# Minibinder design against a turtle CEACAM16-like protein

The starting design was a 72-residue minibinder that laid its β-strands against carcinoembryonic antigen-related cell adhesion molecule 16-like, from Emydidae (possibly a single domain of it). All structures and binding outcomes here came from a model, and none was measured.

Target: MGGLSGTNPCPPWGTAWMGRILAVSVLFSSLLPARASVTLMPVPPQPRVGQAVTLAVQGMQGPAQLCAWYRGLTTARSQRILIFVPPWELHRGPAFTGRETPANDCSLRIIGVTPQDSGDYTLVFQAGGRYAETFGRLQVSGKSNGGAVEVDRMGPGFTPN

Starting design: ELRLLFEDEDFAIYLFTERYGGREYVHVIIRKRSADFETWTLYVYDEDGRLVDVQVREAPEGEEPEFPFPAQ

Predicted complex (target, then binder):
């Protein structure tokens, strides 16, 4: 890596803290964000029903080349919301509702949130030379719990959808 | 080094990384299936994540198109 032409896994940077760069290496190793995980943070942290939320991607090393979003702690195809290849290639998955919009950093904006949007989310991404996954959790505020919804004289189907 | 990342009935996404002139490029290939043909799109990204090339080909189902190599 560090400017090597050969693509070989023999990185001189691993020992680069010796000799001429020891002073820099000391600060370098204690300040490295290289261990920084990619994390997901809802913004706002607890959106109310009807508001918008962004599952913001934090700590991504470099621009993304691929983002795949899933509902739940899963990568099952049935739970896939979308696959996005920045800056414009979008493939909708079975869990896509039309309310989701990806950004070039893989962040996911959901408008008009509902109680059913609460739960875990999985992001699979390619960025910075790595292919990995990370998880986040969304809690929508103000959801009425089922029984409290007040058209309950009907069975299940009188949700307006 | 070509990796299949996603495959459904009507599309597939592949990725590979290649070095040219000492620089590393990420290649994303998307195959989308239509009636009797498939559309293949190649996206090429440089080390800074900038999209530096896009190539699109159509091919009969079951045949892979040829992509010219990226510029050096």
């Amino acid at each position: 890596m560090g400017g090597l032409s050969g693509t070989n896994p023999c990185p001189p940077w691993g020992t680069a803290w010796m000799g001429r760069i020891l002073a820099v290496s000391v600060l370098f190793s204690s300040l490295l964000p290289a261990r920084a995980s990619v994390t997901l943070m809802p913004v706002p942290p607890q959106p109310r029903v009807g508001q918008a939320v962004t599952l913001a991607v934090q700590g991504m090393q470099g621009p993304a080349q691929l983002c795949a979003w899933y509902r739940g702690l899963t990568t099952a195809r049935s739970q896939r919301i979308l696959i996005f290849v920045p800056p414009w290639e979008l493939h909708r998955g079975p869990a896509f509702t039309g309310r989701e919009t990806p950004a070039n950093d893989c962040s996911l904006r959901i408008i008009g949130v509902t109680p059913q949007d609460s739960g875990d989310y999985t992001l699979v991404f390619q960025a910075g030379g790595r292919y990995a996954e990370t998880f986040g959790r969304l809690q929508v505020s103000g959801k009425s719990n089922g029984g409290a919804v007040e058209v309950d004289r009907m069975g299940p189907g009188f949700t307006p959808n | 080094e070509l990796r299949l990342l996603f495959e459904d009935e009507d599309f597939a996404i592949y990725l590979f990384t290649e070095r040219y002139g000492g620089r590393e490029y990420v290649h994303v290939i998307i195959r989308k299936r239509s009636a009797d043909f498939e559309t293949w799109t190649l996206y090429v990204y440089d080390e800074d994540g900038r999209l530096v090339d896009v190539q699109v080909r159509e091919a009969p189902e079951g045949e892979e198109p040829e992509f010219p190599f990226p510029a050096q």

Binder Phe6, Phe11, Ile13, Val28 and Ile30 covered a hydrophobic patch formed by target Leu66, Ala68, Ile83 and Val85. Binder Asp8 formed salt bridges with target Arg77 and Arg80, and binder Lys32 paired with target Glu89. Below, edited positions are the binder's, and target residues are marked as such.

1. F6Y+V28Q. Phe6, in the first strand, lay against target Leu66, Ala68 and Ile83, and Val28, in the third, against target Val85. The candidate was predicted to bind far worse than the start and could not be placed reliably. Both edits put polar groups on a hydrophobic surface, so either could have been responsible.

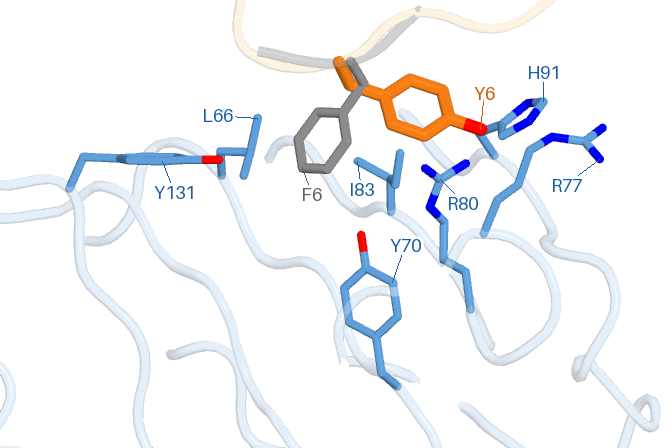
F6Y overlaid on the earlier pose near target Leu66 and Ile83, with the old side chain gray, the new one orange and target residues blue. In every panel, a dashed line is a polar contact in that particular model; the description keeps to bonds found in a majority of the models.

2. R3H. Arg3, in the first strand, grazed target Tyr131. Predicted binding was essentially unchanged, and the start remained the current lead. His3 made no lasting contact, suggesting that the arginine had contributed little.

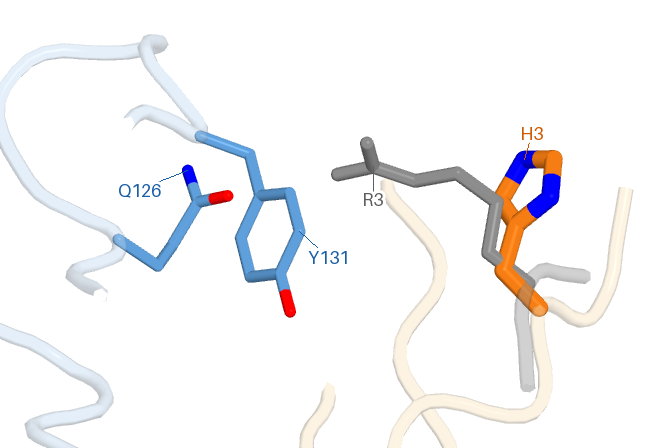
R3H near target Gln126 and Tyr131.

3. F6Y+L51E. Phe6 sat on the hydrophobic patch, while Leu51, in a loop, leaned on target Pro87 and Trp88. The modelled interface deteriorated sharply, leaving no trustworthy pose. F6Y was common to both such failures, which cast suspicion on burying its hydroxyl, but it was never tested alone.

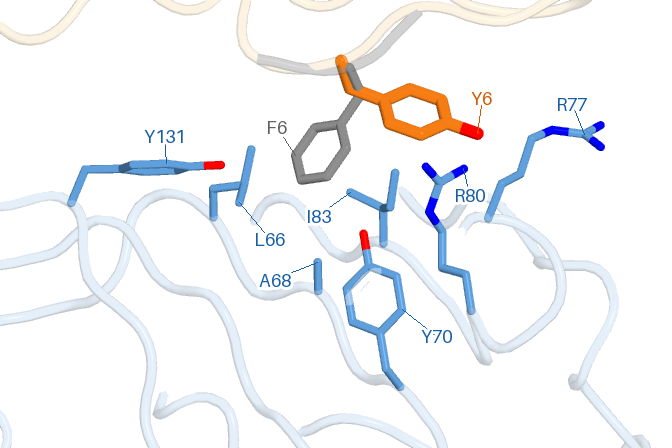
F6Y overlaid on the earlier pose near target Leu66, Ala68 and Ile83.

4. D8E. Asp8, in the first strand, paired with target Arg77 and Arg80. The edit was predicted to strengthen binding, and this candidate became the current lead. Glu8 kept the same salt bridges in a shifted pose. Its extra methylene may have let the carboxylate reach the arginines more comfortably.

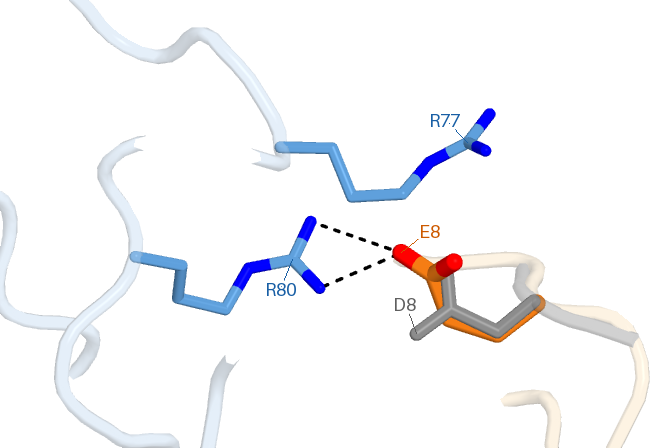
D8E with target Arg77 and Arg80, the old binder overlaid on the new pose.

5. L5I+P65E. Leu5, in the first strand, rested on target Tyr131, and Pro65, in a loop, had no regular partner. The candidate scored about level with the current lead and was not kept. Ile5 reached target Leu66 as well as Tyr131, while Glu65 stayed free. One aliphatic side chain apparently served as well as the other.

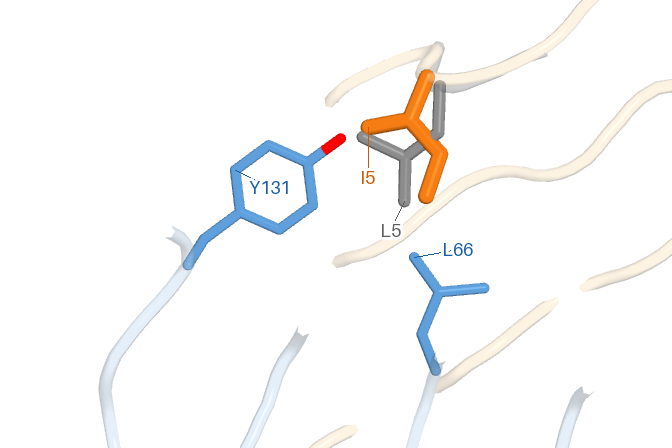
L5I with target Leu66 and Tyr131, the old binder overlaid on the new pose.

6. D48Q+E64D. Both positions lay in loops, where Asp48 brushed target Pro63 and Glu64 had no consistent contact. The modelled interface improved, and both edits joined Glu8 in the current lead. Gln48 still brushed target Pro63, and Asp64 just reached target Trp17. As the binder moved, its Tyr45 lost a hydrogen bond to the backbone of target Pro86, and its Tyr43 and Leu51 lost some packing. These contacts did not explain the gain, and neither edit could be credited alone.

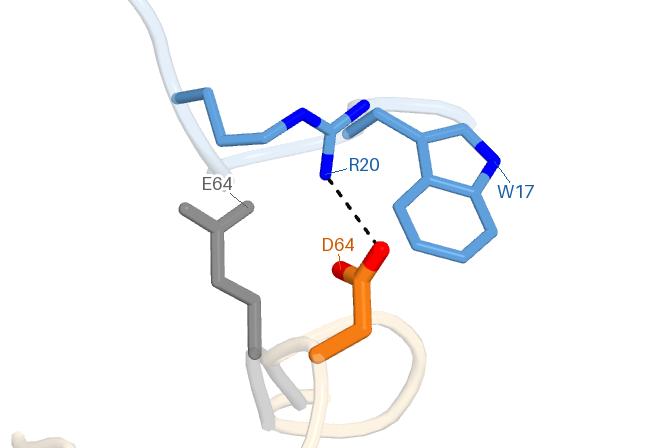
E64D near target Trp17 and Arg20, the old binder overlaid on the new pose.

7. V54R. Val54, in the fifth strand, did not engage the target. The candidate ranked far lower than the current lead, even though Arg54 lay against target Trp88. The contacts offered no clear cause, but a long, charged side chain may have disturbed the sheet or its seating.

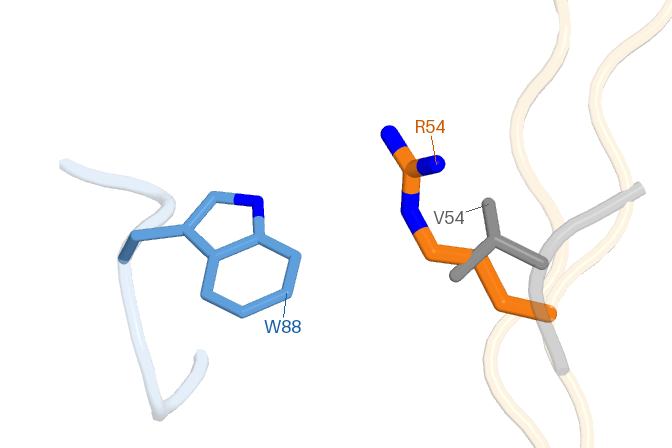
V54R beside target Trp88.

8. E8D+G49D. Glu8 paired with target Arg77 and Arg80, and Gly49, in a loop, skimmed target Pro63 and Gln65. Together the edits were predicted to weaken binding greatly. Asp8 kept the salt bridges, and Asp49 hydrogen-bonded to target Gln65 and the backbone of target Gly128, but binder Phe6 lost contact with target Arg80. Undoing the earlier gain at position 8 probably cost something, and replacing a flexible glycine may have strained the loop.

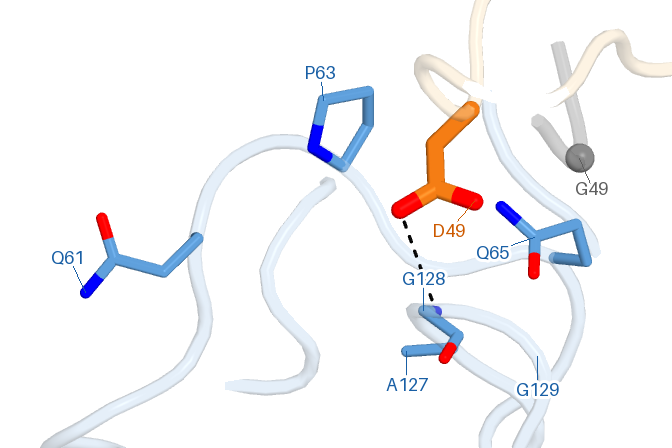
G49D near target Pro63, Gln65 and Gly128.

9. I30L. Ile30, in the third strand, nestled against target Val85 and Glu89. The candidate was predicted to bind worse than the current lead. Leu30 touched target Glu89 and His91 but left Val85. Moving the branch point outward likely spoiled that hydrophobic fit, and leucine also favors strands less than isoleucine does.

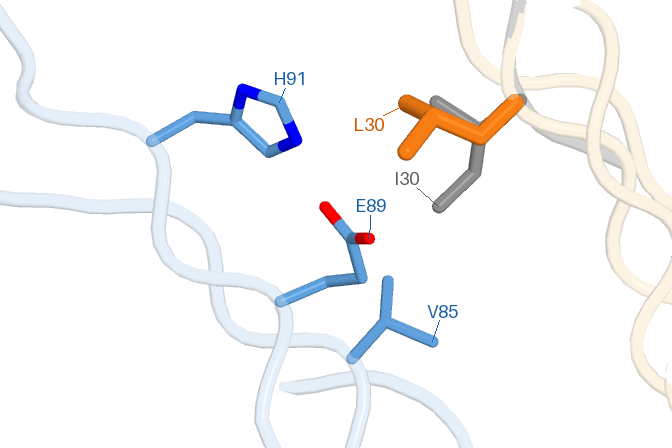
I30L with target Val85, Glu89 and His91.

10. A35P. Ala35 sat in a loop away from the target. The ranking hardly moved, and the edit was dropped. Pro35 also made no contact, so stiffening this loop seemed to matter little.

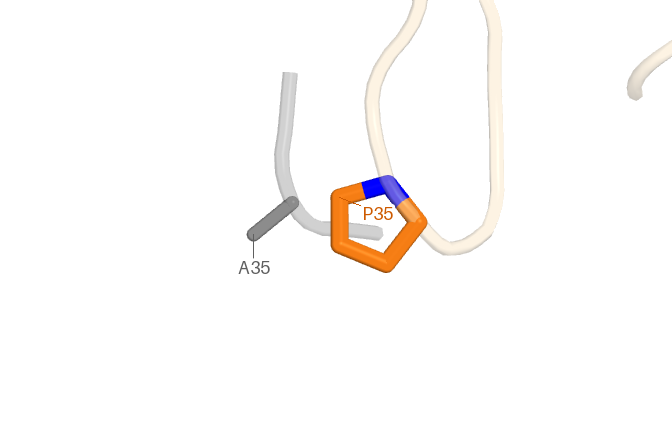
A35P, with no target residue close enough to draw.

11. E9P+V26T. Glu9, in a loop, had no steady partner. Val26, in the third strand, touched target Gln126 and hydrogen-bonded through its backbone to target Gln65. The candidate scored on a par with the current lead and was set aside. Pro9 stayed free, while Thr26 lay against both glutamines without that backbone bond. Threonine's valine-like shape probably suited this polar spot well enough.

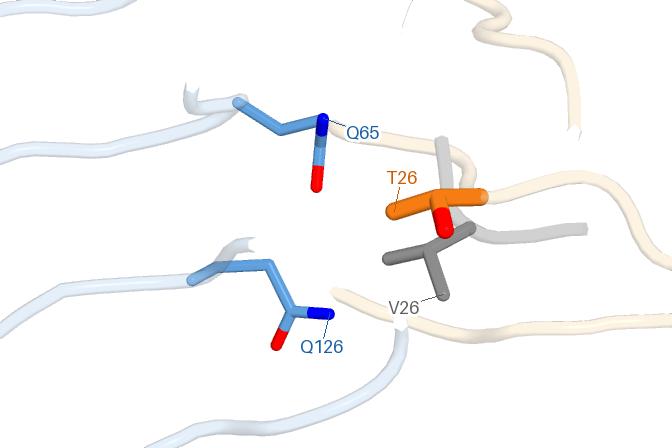
V26T with target Gln65 and Gln126, the old binder overlaid on the new pose.

12. E7D. Glu7, in the first strand, made no persistent contact. Shortening it left predicted binding about the same, and it was not carried forward. Asp7 only grazed target Asn8, consistent with a peripheral position.

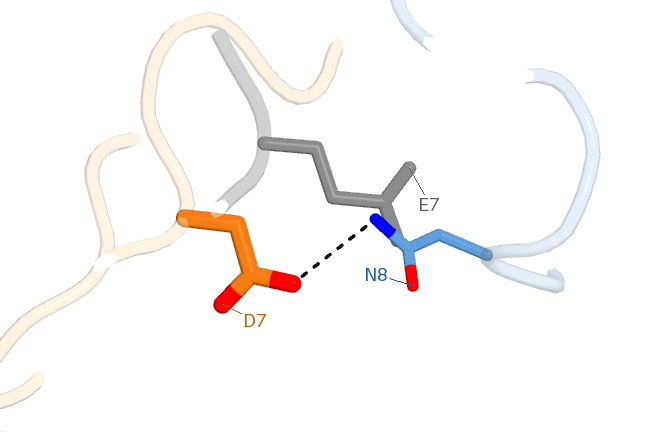
E7D near target Asn8.

13. L5Y+Y43K. Leu5 rested on target Tyr131. Tyr43, in the fourth strand, covered target Val85 and hydrogen-bonded to target Trp88 and Glu89. The candidate scored far below the current lead. Tyr5 lost its hold on the target, and Lys43 only brushed target Val85, Pro86, Pro87 and Glu89. Losing the ring and hydrogen bonds of Tyr43 was a plausible cause, though the edits were not separated.

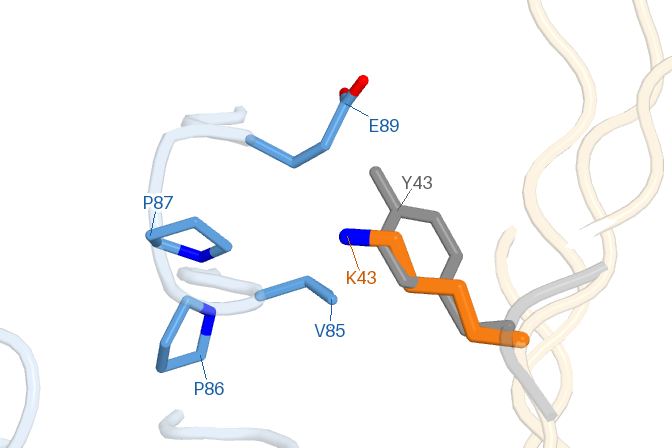
Y43K with target Val85, Pro86, Pro87 and Glu89, the old binder overlaid on the new pose.

14. A71I. Ala71, in the C-terminal tail, had no regular partner. The modelled interface neither improved nor deteriorated, so the current lead stood. Ile71 found no stable contact either, and its added bulk apparently went unused.

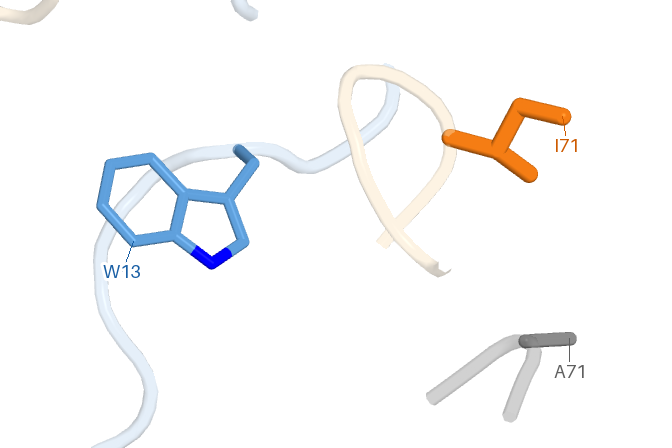
A71I near target Trp13, the old binder overlaid on the new pose.

15. I30H. Ile30 lay against target Val85 and Glu89. This edit was predicted to weaken binding severely. His30 touched target Glu89 and hydrogen-bonded to target His91 but, like leucine, left Val85. Binder Ile13 also lost target Ile83, and binder Lys32 lost its salt bridge. The polar ring seemed to disrupt more than its hydrogen bond repaid.

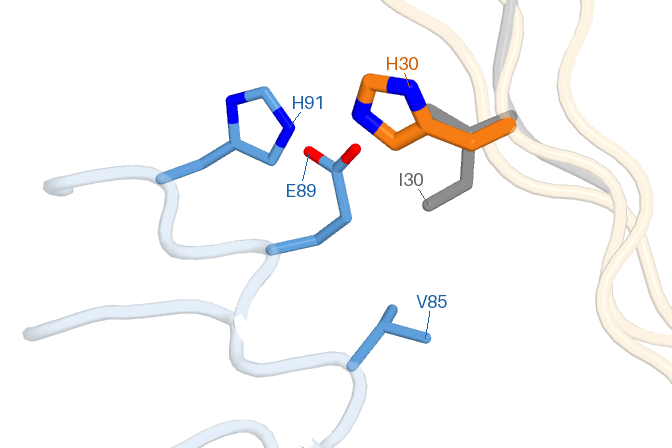
I30H with target Val85, Glu89 and His91.

16. L2A+E18Q. Leu2, in the first strand, contacted target Ile21, and Glu18, in the second, skimmed target Pro11. The candidate ranked about even with the current lead and was not adopted. Ala2 touched target Trp17 and Ile21, while Gln18 had no lasting partner. This edge appeared to accommodate a smaller side chain.

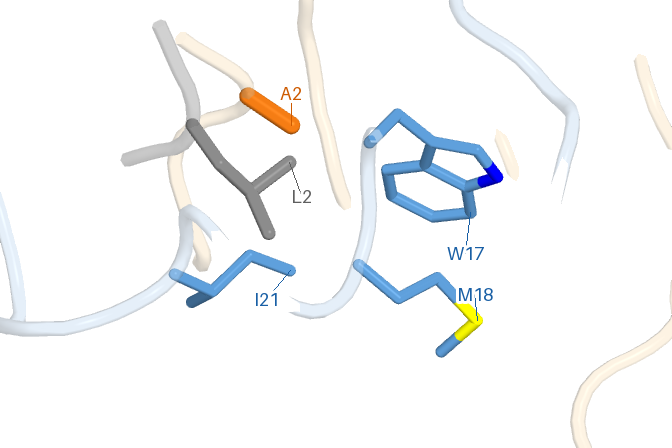
L2A with target Trp17, Met18 and Ile21.

The best design overall was candidate 6, carrying D8E+D48Q+E64D. It ranked far higher than the start and had a confidently predicted interface.

Final design: ELRLLFEEEDFAIYLFTERYGGREYVHVIIRKRSADFETWTLYVYDEQGRLVDVQVREAPEGEDPEFPFPAQ

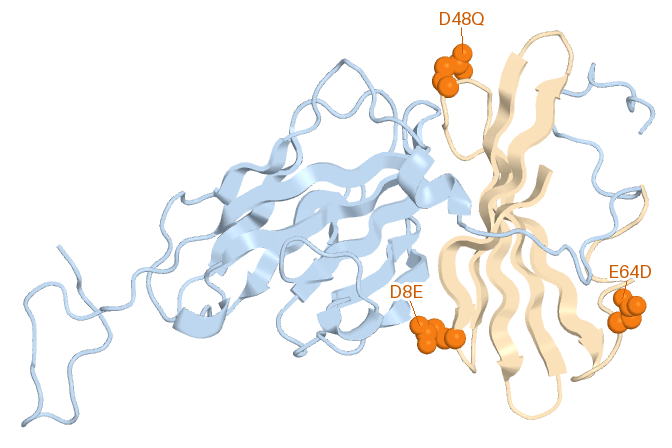
The final complex, with the target pale blue, the binder pale orange and the side chains changed from the start shown as orange spheres.

The predictions favored a hydrophobic sheet face, with binder Phe6, Phe11, Ile13, Val28 and Ile30 over target Leu66, Ala68, Ile83 and Val85. The clearest preference was for isoleucine at position 30, where both replacements lost target Val85. Around this patch, they favored glutamate over aspartate at position 8, facing target Arg77 and Arg80. The best model also retained binder Lys32 against target Glu89, binder Tyr43 bonded to target Trp88 and Glu89, and an aliphatic residue at position 5 against target Tyr131. Gln48 and Asp64 were favored as a pair, for unclear reasons.

The predictions argued against arginine at position 54 and, on the evidence of paired edits only, against polar groups at 6, 28 or 51, aspartate at 49, tyrosine at 5 and lysine at 43. New hydrogen bonds or contacts did not by themselves mean better predicted binding.